# Antibody variants against a DUF4286 family protein

The target is a DUF4286 family protein from unclassified Flavobacteriales: MIIYNVTVTLNENIHSRWVEWIRHEHIPEVLSTRLFKKAVLSRIISDKELTYAIAYYAENSSKLESYKKNYSNQLRQKSFEKFGDSALSFRTELEFIDEFVI

The starting antibody Fv, numbered sequentially along each chain: VH: QVQLQQSAAELARPGASVKMSCKASGYTNNLFLIHWVKQRPGQGLEWIGYIHLSFGATEYNQNFKDKTTLTADKSSSTAYMQLNSLTSEDSAVYYCARIDDSVDLAYWGQGTLVTVSA VL: DIVLTQSPASLAVSLGQRATISCRASESVDSNFESYLNWFQQTPGQPPKLLIYGASKLASGVPARFSGSGSGTDFSLNIHPMEEDDTAMYFCQQDYDFPFTFGGGTKLEIK

This is the structural model for those sequences.
């Protein structure tokens, strides 16, 4: 299990438009690749910035590598065409280790 | 709910190429991937690869990467597979298949028979 | 590649009895969420038909006399009671990792 985490910092003026687009267009399009089991959208609680995290869960590293090879560039280009530098992103890849529940 | 219709049987000579089709009909709103599977007579099943109908992106079984070319026409919901440099080992039935939301190879086409003879 | 080994290669079962087909994977096909092991039936001249998905889940329209079990690397398909229409080839298949792979098949027939 690999978590592909995309962190996005937004300018205020595109905030509502980006949230509508990410929820209804972008995340569904990423999931249409069938390379991720699920996606979790969260917002960082901050007075200083508008920052969101999208955690995509890939069952194994080969599915994530397939996404990066075959899809990621097109999807990044679509995002840049809509929002340019008003939505700045970075990516981290996390190995899922364990989940603890009460 | 989604039906896959494959093109007619092909008869070809060694060294030629053939191109077959798989057309999806019905409720295709969530149809994104078409898989291809080979079955030689009396043999097991081999996964060839898939194509994403919107992105045109492909994943190949390495054993088929130089043999096959997967393409698609999104507007007609049709996937294509071309077999190159045919040999007798390519004589088989070729299936297309679609996964649904919870099941990977849930819906299969009727198959296209390819016969390669000298 | 994940190799799936089916046994037996051929099986004859009397009407009304139990048929059991085994599938062993060369590595685990389980995730934190589910098993990625499916079972297909194929009659001559027909495409494969999905019977079981996620190791144990019955596909829509499949009779309850079919059942699947197992986890990790060891899986079984059970047919009880055996009926005449169950004469077919049976394949296990994994969709955990690329390339997707199939077992070699088991021919099931009436004894």
């Amino acid at each position: 299990m690999i978590i592909y985490n995309v962190t996005v910092t937004l300018n205020e003026n595109i905030h509502s438009r980006w949230v509508e687009w990410i929820r209804h267009e972008h995340i569904p399009e990423v999931l249409s690749t069938r390379l991720f089991k699920k996606a979790v959208l969260s917002r960082i609680i901050s007075d200083k910035e508008l920052t969101y995290a999208i955690a995509y869960y890939a069952e194994n590293s080969s599915k994530l590598e397939s996404y990066k090879k075959n899809y990621s560039n097109q999807l990044r280009q679509k995002s840049f065409e809509k929002f340019g530098d008003s939505a700045l992103s970075f990516r981290t890849e996390l190995e899922f280790i364990d989940e603890f529940v009460i | 709910q989604v039906q896959l219709q494959q093109s007619a049987a092909e008869l070809a000579r060694p060294g030629a190429s053939v191109k077959m089709s798989c057309k999806a009909s019905g409720y295709t709103n969530n149809l994104f991937l078409i898989h291809w599977v080979k079955q030689r007579p009396g043999q097991g099943l081999e996964w060839i690869g898939y194509i994403h109908l919107s992105f045109g992106a492909t994943e190949y079984n390495q054993n088929f990467k130089d043999k096959t070319t997967l393409t698609a026409d999104k507007s007609s919901s049709t996937a294509y597979m071309q077999l190159n440099s045919l040999t007798s080992e390519d004589s088989a039935v070729y299936y297309c298949a679609r996964i649904d939301d919870s099941v990977d190879l849930a819906y299969w086409g009727q198959g296209t028979l390819v016969t390669v003879s000298a | 590649d994940i190799v799936l080994t089916q046994s037996p290669a051929s099986l004859a079962v009397s009407l009304g009895q139990r048929a059991t087909i085994s599938c062993r994977a060369s590595e685990s096909v389980d995730s934190n969420f589910e098993s990625y092991l499916n079972w297909f039936q194929q009659t001559p001249g027909q495409p494969p038909k999905l019977l079981i998905y996620g190791a144990s889940k019955l596909a829509s329209g499949v009779p309850a006399r079919f059942s699947g079990s197992g986890s990790g690397t060891d899986f079984s398909l059970n047919i009880h009671p055996m009926e005449e229409d169950d004469t077919a080839m049976y394949f296990c298949q994994q969709d955990y990792d690329f390339p997707f792979t199939f077992g070699g098949g088991t021919k099931l027939e009436i004894k």

All structures and outcomes here are computed predictions of the interface, not measurements.

## The heavy-chain loops and CDR-L3

The first variant is VH Thr58→Ala/Asp100→Tyr. Thr58, in CDR-H2, hydrogen-bonds through its backbone to target Asn70, while Asp100, in CDR-H3, only grazes target Arg34. Predicted binding is essentially unchanged, and the starting design remains the current lead. Ala58 just brushes Asn70 and Tyr100 finds no lasting partner, so neither original side chain seems essential here.

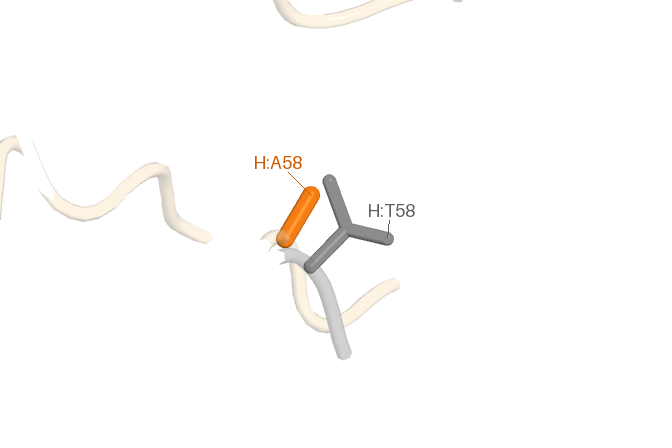
VH Thr58→Ala, with no target residue near enough to draw; close-ups show old side chains in gray, new ones in orange and target residues in blue. Here and below, any dashes link polar atoms that lie close in one sampled model; the discussion ignores those that don't recur across predictions.

In VH Phe32→Thr/His52→Gln, the CDR-H1 phenylalanine being replaced rests against target Ser32. His52, in CDR-H2, hydrogen-bonds to that serine's side chain and backbone and packs on target Tyr71. The variant scores far below the current lead and is dropped. No reliable pose emerges. A flexible glutamine may be a poor substitute for a ring that both packs and hydrogen-bonds, though the swaps are not separated here.

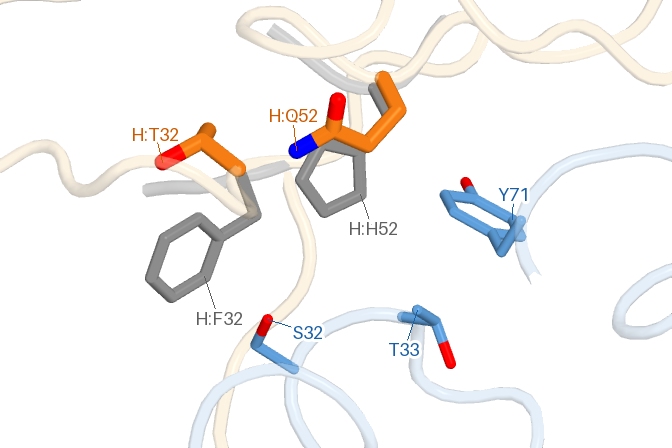
VH Phe32→Thr/His52→Gln with target Ser32, Thr33 and Tyr71.

VL Asp97→Asn alters a CDR-L3 residue that hydrogen-bonds to Ser62, on a target helix. Predicted affinity holds level, and the aspartate stays. Asn97 keeps the bond, although neighboring VL Tyr96 loses its backbone bond to target Lys63. The serine apparently accepts a neutral partner as readily as a charged one.

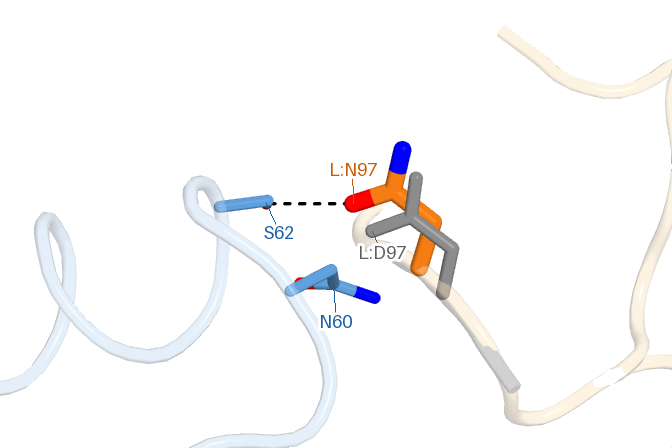
VL Asp97→Asn beside target Asn60 and Ser62.

VH Leu33→Tyr/VL Asp97→His changes that same partner of target Ser62, along with a CDR-H1 leucine lying against target Arg34. Predicted binding is weaker, so neither swap is kept. Tyr33 packs on target Thr33 and Arg34 and bonds to the Thr33 backbone, while His97 merely leans on Ser62. CDR-L3 gains contacts with target Asn60, Ser62 and Ser66, but the hydrogen bonds from VH His52 to the target Ser32 side chain and from VL Tyr96 to target Lys63 disappear. The bulkier rings may displace useful interactions, and either could be responsible.

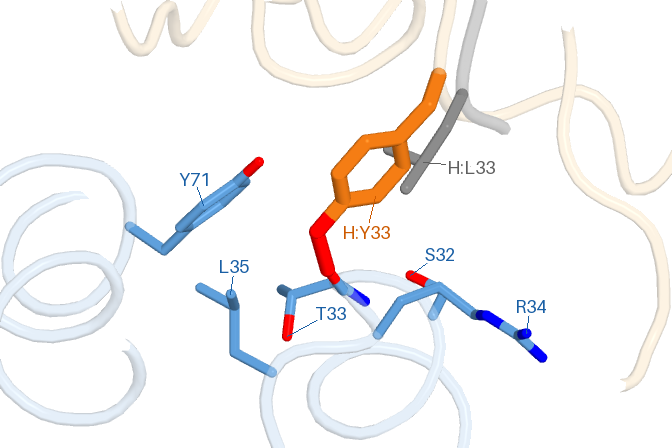
VH Leu33→Tyr among target Ser32, Thr33, Arg34, Leu35 and Tyr71.

VH Phe32→Gln replaces only the ring that rests on target Ser32. This variant scores about even with the current lead and is set aside. Gln32 makes no persistent contact, so the ring looks dispensable. That points toward VH His52 as the sensitive member of the earlier pair, although threonine at VH position 32 remains untested alone.

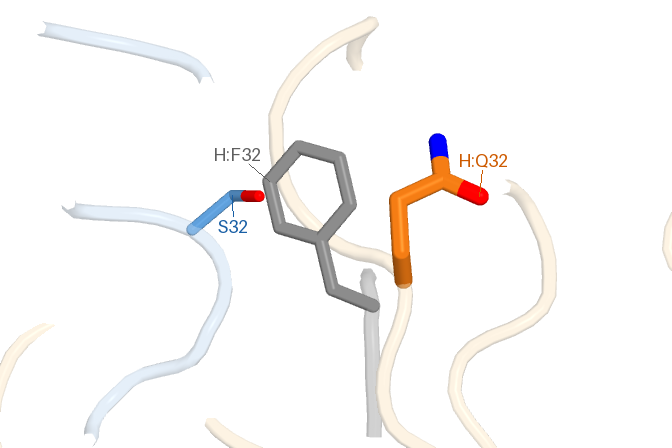
VH Phe32→Gln next to target Ser32.

VL Tyr96→Asp sits in CDR-L3, where the tyrosine's backbone hydrogen-bonds to target Asn60 and Lys63. Predicted binding hardly moves, and the swap is not adopted. Asp96 retains the Asn60 bond, plausibly because a backbone contact asks little of the side chain. Elsewhere, new packing on target Glu29 and Met1 accompanies lost contacts with target Ser32, Tyr71 and Glu59.

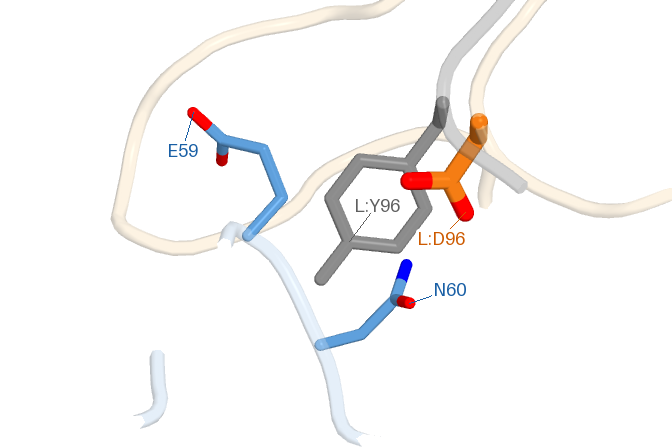
VL Tyr96→Asp near target Glu59 and Asn60.

## CDR-H2 and the target helices

VH Phe55→Leu changes a CDR-H2 residue nestled among the target's helical residues Glu29, Tyr71, Gln74 and Leu75. Predicted affinity rises, and this variant becomes the current lead. Leu55 keeps all that packing and adds a backbone hydrogen bond to Gln74. VL Ser31 and Tyr96 gain packing on target Glu59 and Asn60, respectively, while VH Phe32 leaves target Ser32. The smaller hydrophobic side chain probably lets the loop settle more snugly against the helices.

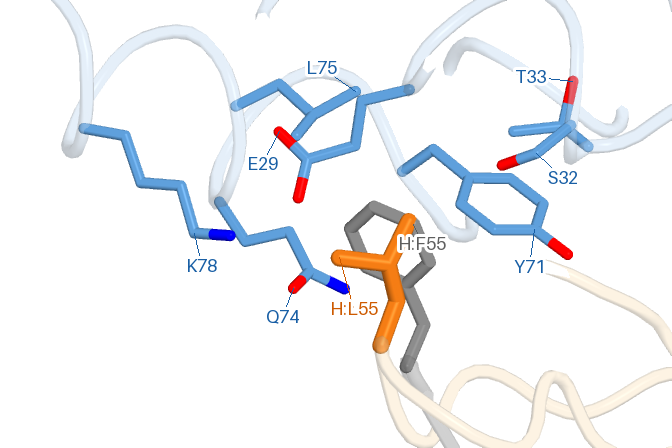
VH Phe55→Leu amid target Glu29, Ser32, Thr33, Tyr71, Gln74, Leu75 and Lys78.

Nearby, VH Ala57→Gly removes a methyl group from a residue that packs on target Asn70 and Tyr71. There is no clear change in predicted binding, so alanine stays. Gly57 makes only glancing contact, and the light chain's recently gained packing is lost. Possible compensation comes from VH Phe32 and His52 packing on target Ser32 and Thr33, and from a salt bridge between VH Glu59 and target Lys69.

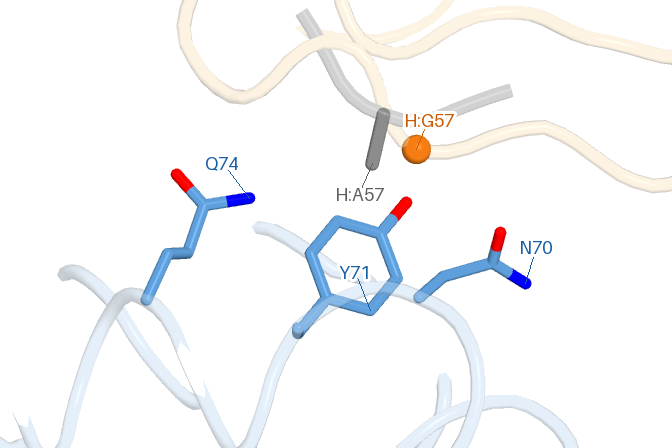
VH Ala57→Gly opposite target Asn70, Tyr71 and Gln74.

## CDR-L1 and its partner swaps

VL Ser31→Val replaces a CDR-L1 serine that packs against and hydrogen-bonds to Glu59, in a target loop. The variant scores alongside the current lead and is not carried forward. Val31 packs on target Met1 and Glu59, while other light-chain contacts with target Met1, Asn60 and Phe96 drop away. Nonpolar contact seems able to stand in for the hydroxyl, without any net benefit.

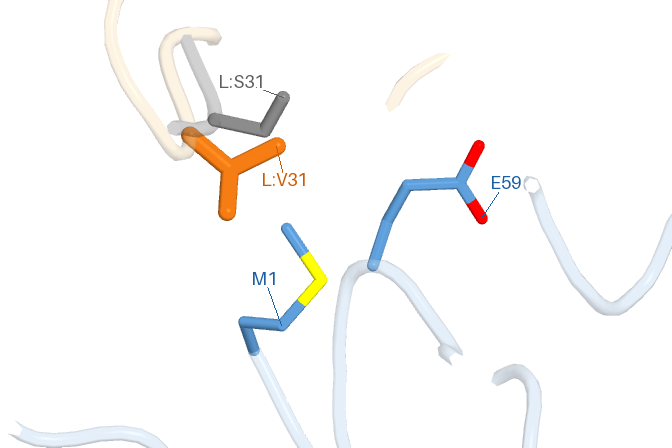
VL Ser31→Val with target Met1 and Glu59.

VL Asn32→Leu/Phe98→Tyr involves a CDR-L1 asparagine touching target Met1 and Phe96, and a CDR-L3 ring touching target Leu35 and Ser66. Predicted affinity stays about the same, and the current lead stands. Leu32 holds only Phe96, Tyr98 skims Leu35, and VL Ser31 stops packing on target Glu59. These fairly conservative changes in size appear tolerable together, despite the thinner contact.

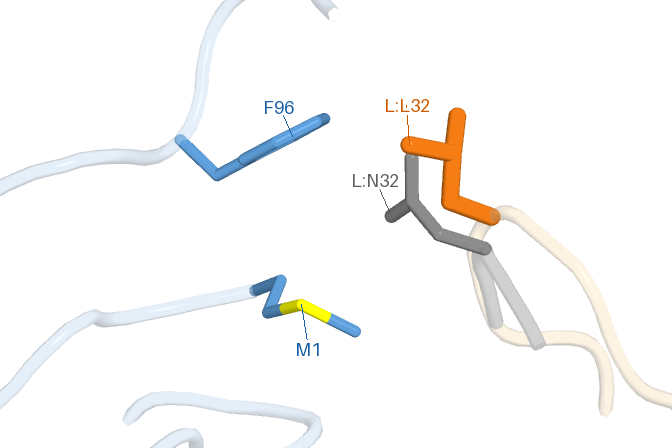
VL Asn32→Leu near target Met1 and Phe96.

VH Leu55→Asn/VL Ser31→His replaces both the leucine seated among target Glu29, Tyr71, Gln74 and Leu75 and the serine bonded to target Glu59. The pair is predicted to weaken binding sharply and is discarded. The complex cannot be placed with confidence. A polar amide may suit that partly hydrophobic patch poorly, where both phenylalanine and leucine fit, but crowding by His31 could also contribute.

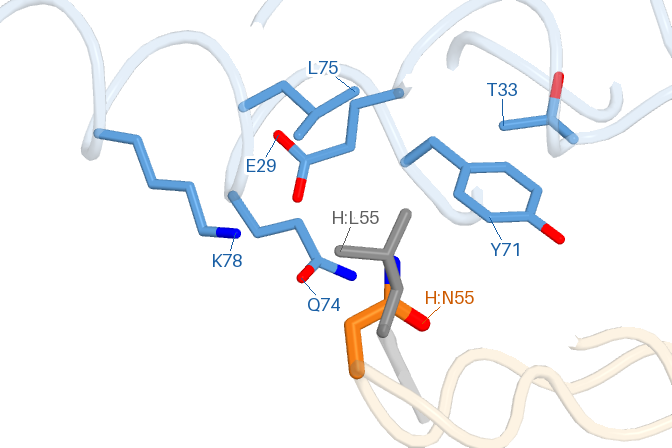
VH Leu55→Asn, laid onto the earlier design's pose, with target Glu29, Thr33, Tyr71, Gln74, Leu75 and Lys78.

In VH Asp104→Phe/VL Tyr36→Phe, the CDR-H3 aspartate has no consistent contact in the current lead, though it forms a salt bridge with target Arg34 in the starting design. Tyr36, in CDR-L1, packs on and hydrogen-bonds to target Glu59. Predicted affinity falls steeply, and the variant is left behind. No dependable pose is available to explain this. Trading an acid for a bulky ring near the arginine is one possible cause, and losing the tyrosine hydroxyl is another.

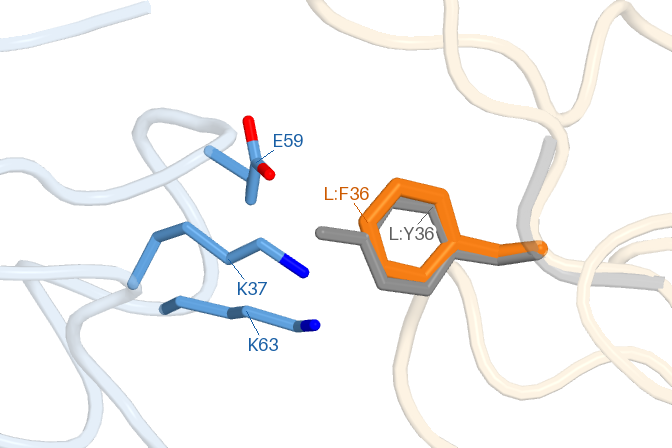
VL Tyr36→Phe, laid onto the earlier design's pose, with target Lys37, Glu59 and Lys63.

VH Ser102→Ala/VL Tyr36→Asp changes the same partner of target Glu59, plus a CDR-H3 serine at the fringe of target Arg34. Predicted binding is stronger, and both swaps enter the current lead. Ala102 still only grazes Arg34. Asp36 forms a salt bridge with Lys37, on a target strand, while sitting close to the like-charged Glu59. The attraction may outweigh the repulsion, but neither swap can be credited alone. The tyrosine's hydrogen bond is evidently not required, which casts more suspicion on VH Asp104→Phe in the previous variant.

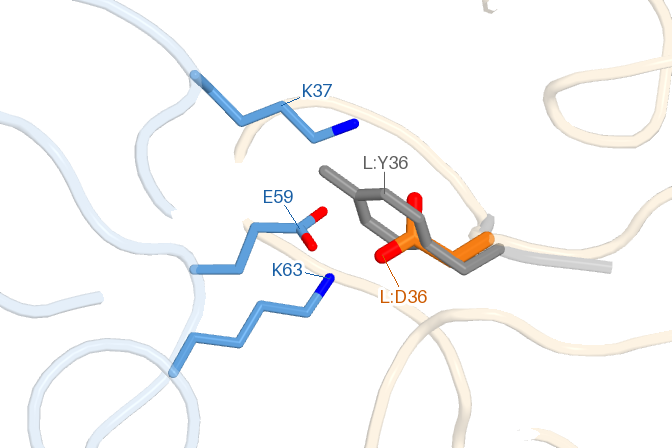
VL Tyr36→Asp with target Lys37, Glu59 and Lys63.

VL Ser31→Val returns in this new background, where the serine still packs on and bonds to target Glu59. The variant scores on a par with the current lead, so serine is retained. Val31 packs on Glu59, while VL Asn32 and Phe33 lose target Met1 and Phe33 also loses target Lys37. The position seems to tolerate a small side chain of either polarity.

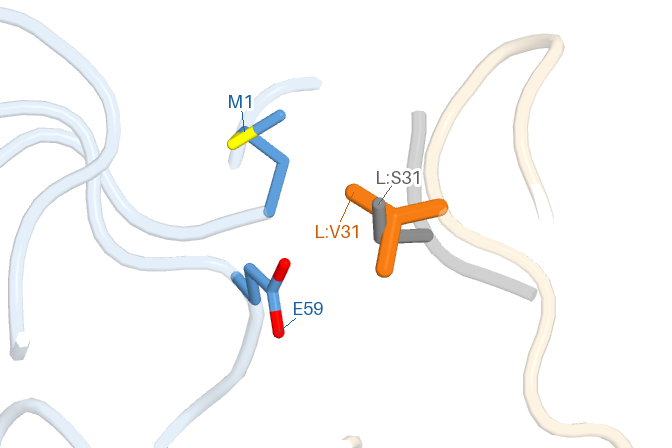
VL Ser31→Val in the updated design, beside target Met1 and Glu59.

## Around target Arg34 and Leu35

VH Leu33→Asp puts an acid in place of the CDR-H1 leucine that packs on target Arg34. Predicted binding is much weaker, and the swap is rejected. Asp33 makes only faint contact with target Ser32, Thr33, Arg34 and Tyr71, forming no salt bridge, and VL Tyr96 stops packing on target Asn60. The likely cost is lost nonpolar packing plus a partly buried, unpaired charge. Considered with the tyrosine variant, this suggests a preference for a medium-sized aliphatic residue.

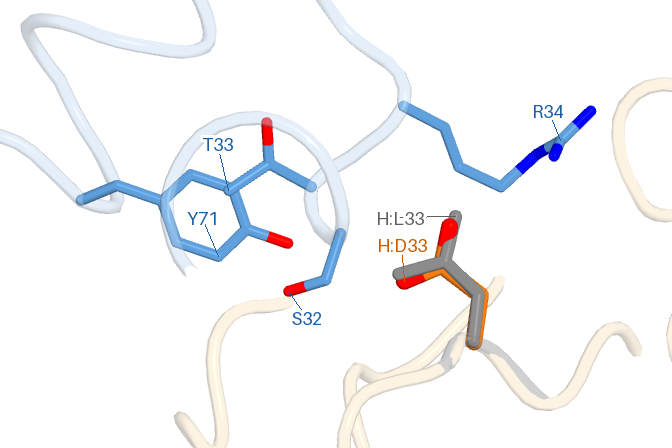
VH Leu33→Asp facing target Ser32, Thr33, Arg34 and Tyr71.

VH Ile99→Asp introduces an acid in CDR-H3. The isoleucine packs on target Arg34 in the starting design but has no stable contact in the current lead. This swap is predicted to strengthen binding and is carried forward. Asp99 packs against Arg34, while the salt bridge from VL Asp36 to target Lys37 disappears. Extra negative charge around the arginine is a plausible reason, although Asp99 itself makes no salt bridge.

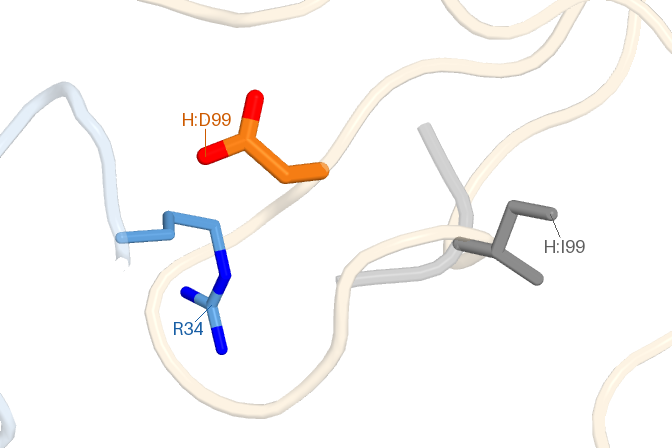
VH Ile99→Asp beside target Arg34, with the old binder laid onto the new pose.

VL Phe98→Val shrinks the CDR-L3 side chain that packs on target Leu35. The variant scores below the current lead, so phenylalanine stays. Val98 has no regular target contact, and hydrogen bonds from VH Tyr50 to target Tyr71 and from VH Glu59 to target Ser66 and Asn70 are lost. VL Asn32 gains bonds to target Glu59 and VL Asp36 regains target Lys37, apparently without making up the difference. Since tyrosine is tolerated with little Leu35 contact, the ring's bulk may matter chiefly in supporting neighboring CDR-H2.

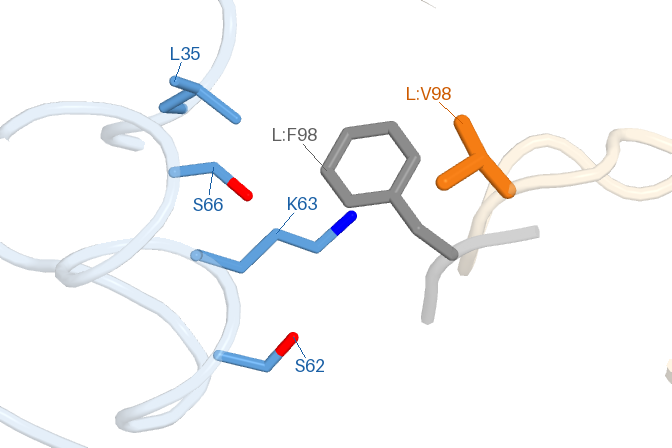
VL Phe98→Val with target Leu35, Ser62, Lys63 and Ser66.

VL Asp95→Glu lengthens a CDR-L3 residue whose backbone hydrogen-bonds to target Lys63. Predicted binding is much as before, and the swap is not kept. Glu95 preserves the bond, as expected for a backbone interaction. Added packing of VH Tyr50 on target Tyr71 and VL Phe98 on Lys63 brings no evident advantage.

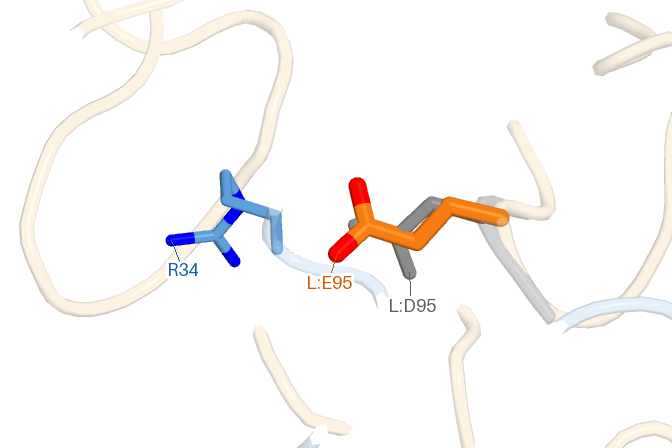
VL Asp95→Glu, with target Arg34 drawn.

## What this target wants from a binder

The best design carries VH Phe55→Leu/Ile99→Asp/Ser102→Ala and VL Tyr36→Asp. It scores far above the starting design, with a confidently predicted interface: VH: QVQLQQSAAELARPGASVKMSCKASGYTNNLFLIHWVKQRPGQGLEWIGYIHLSLGATEYNQNFKDKTTLTADKSSSTAYMQLNSLTSEDSAVYYCARDDDAVDLAYWGQGTLVTVSA VL: DIVLTQSPASLAVSLGQRATISCRASESVDSNFESDLNWFQQTPGQPPKLLIYGASKLASGVPARFSGSGSGTDFSLNIHPMEEDDTAMYFCQQDYDFPFTFGGGTKLEIK

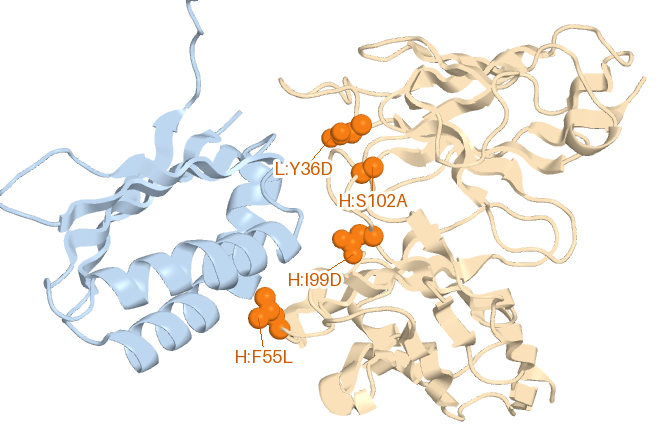
The whole final complex, with the target pale blue, the binder pale orange and side chains that differ from the start as orange spheres.

On the target helices, the predictions favor a compact hydrophobic residue at VH position 55, with leucine preferred to phenylalanine against target Glu29, Tyr71, Gln74 and Leu75. They also support keeping VH His52 between target Ser32 and Tyr71, though it is never changed alone. VH Tyr50 and Glu59 add hydrogen bonds on this face but are untested.

Around target Arg34, the preference is for nonpolar packing from VH Leu33 and acidic character from CDR-H3. In the final model, VH Asp99 packs on the arginine, Asp104 forms the salt bridge, and the backbones of Asp100 and Ala102 hydrogen-bond to it. Placement matters, since aspartate is favored at VH position 99 and strongly disfavored at VH position 33.

In the light chain, the predictions favor an aromatic ring at position 98, near target Leu35. VL Phe33 and Glu34, both untested, supply packing and a salt bridge at target Lys37. VL Asp36 is supported only together with VH Ala102, and its own salt bridge is absent from the final model. VH positions 32 and 57 and VL positions 31 and 95 to 97 tolerate the single swaps tried.

The clearest things to avoid are an acid at VH position 33 and a small side chain such as valine at VL position 98. On the less direct evidence of paired swaps, the predictions also discourage a polar residue at VH position 55, replacing VH His52, and bulky rings at VH positions 33 and 104.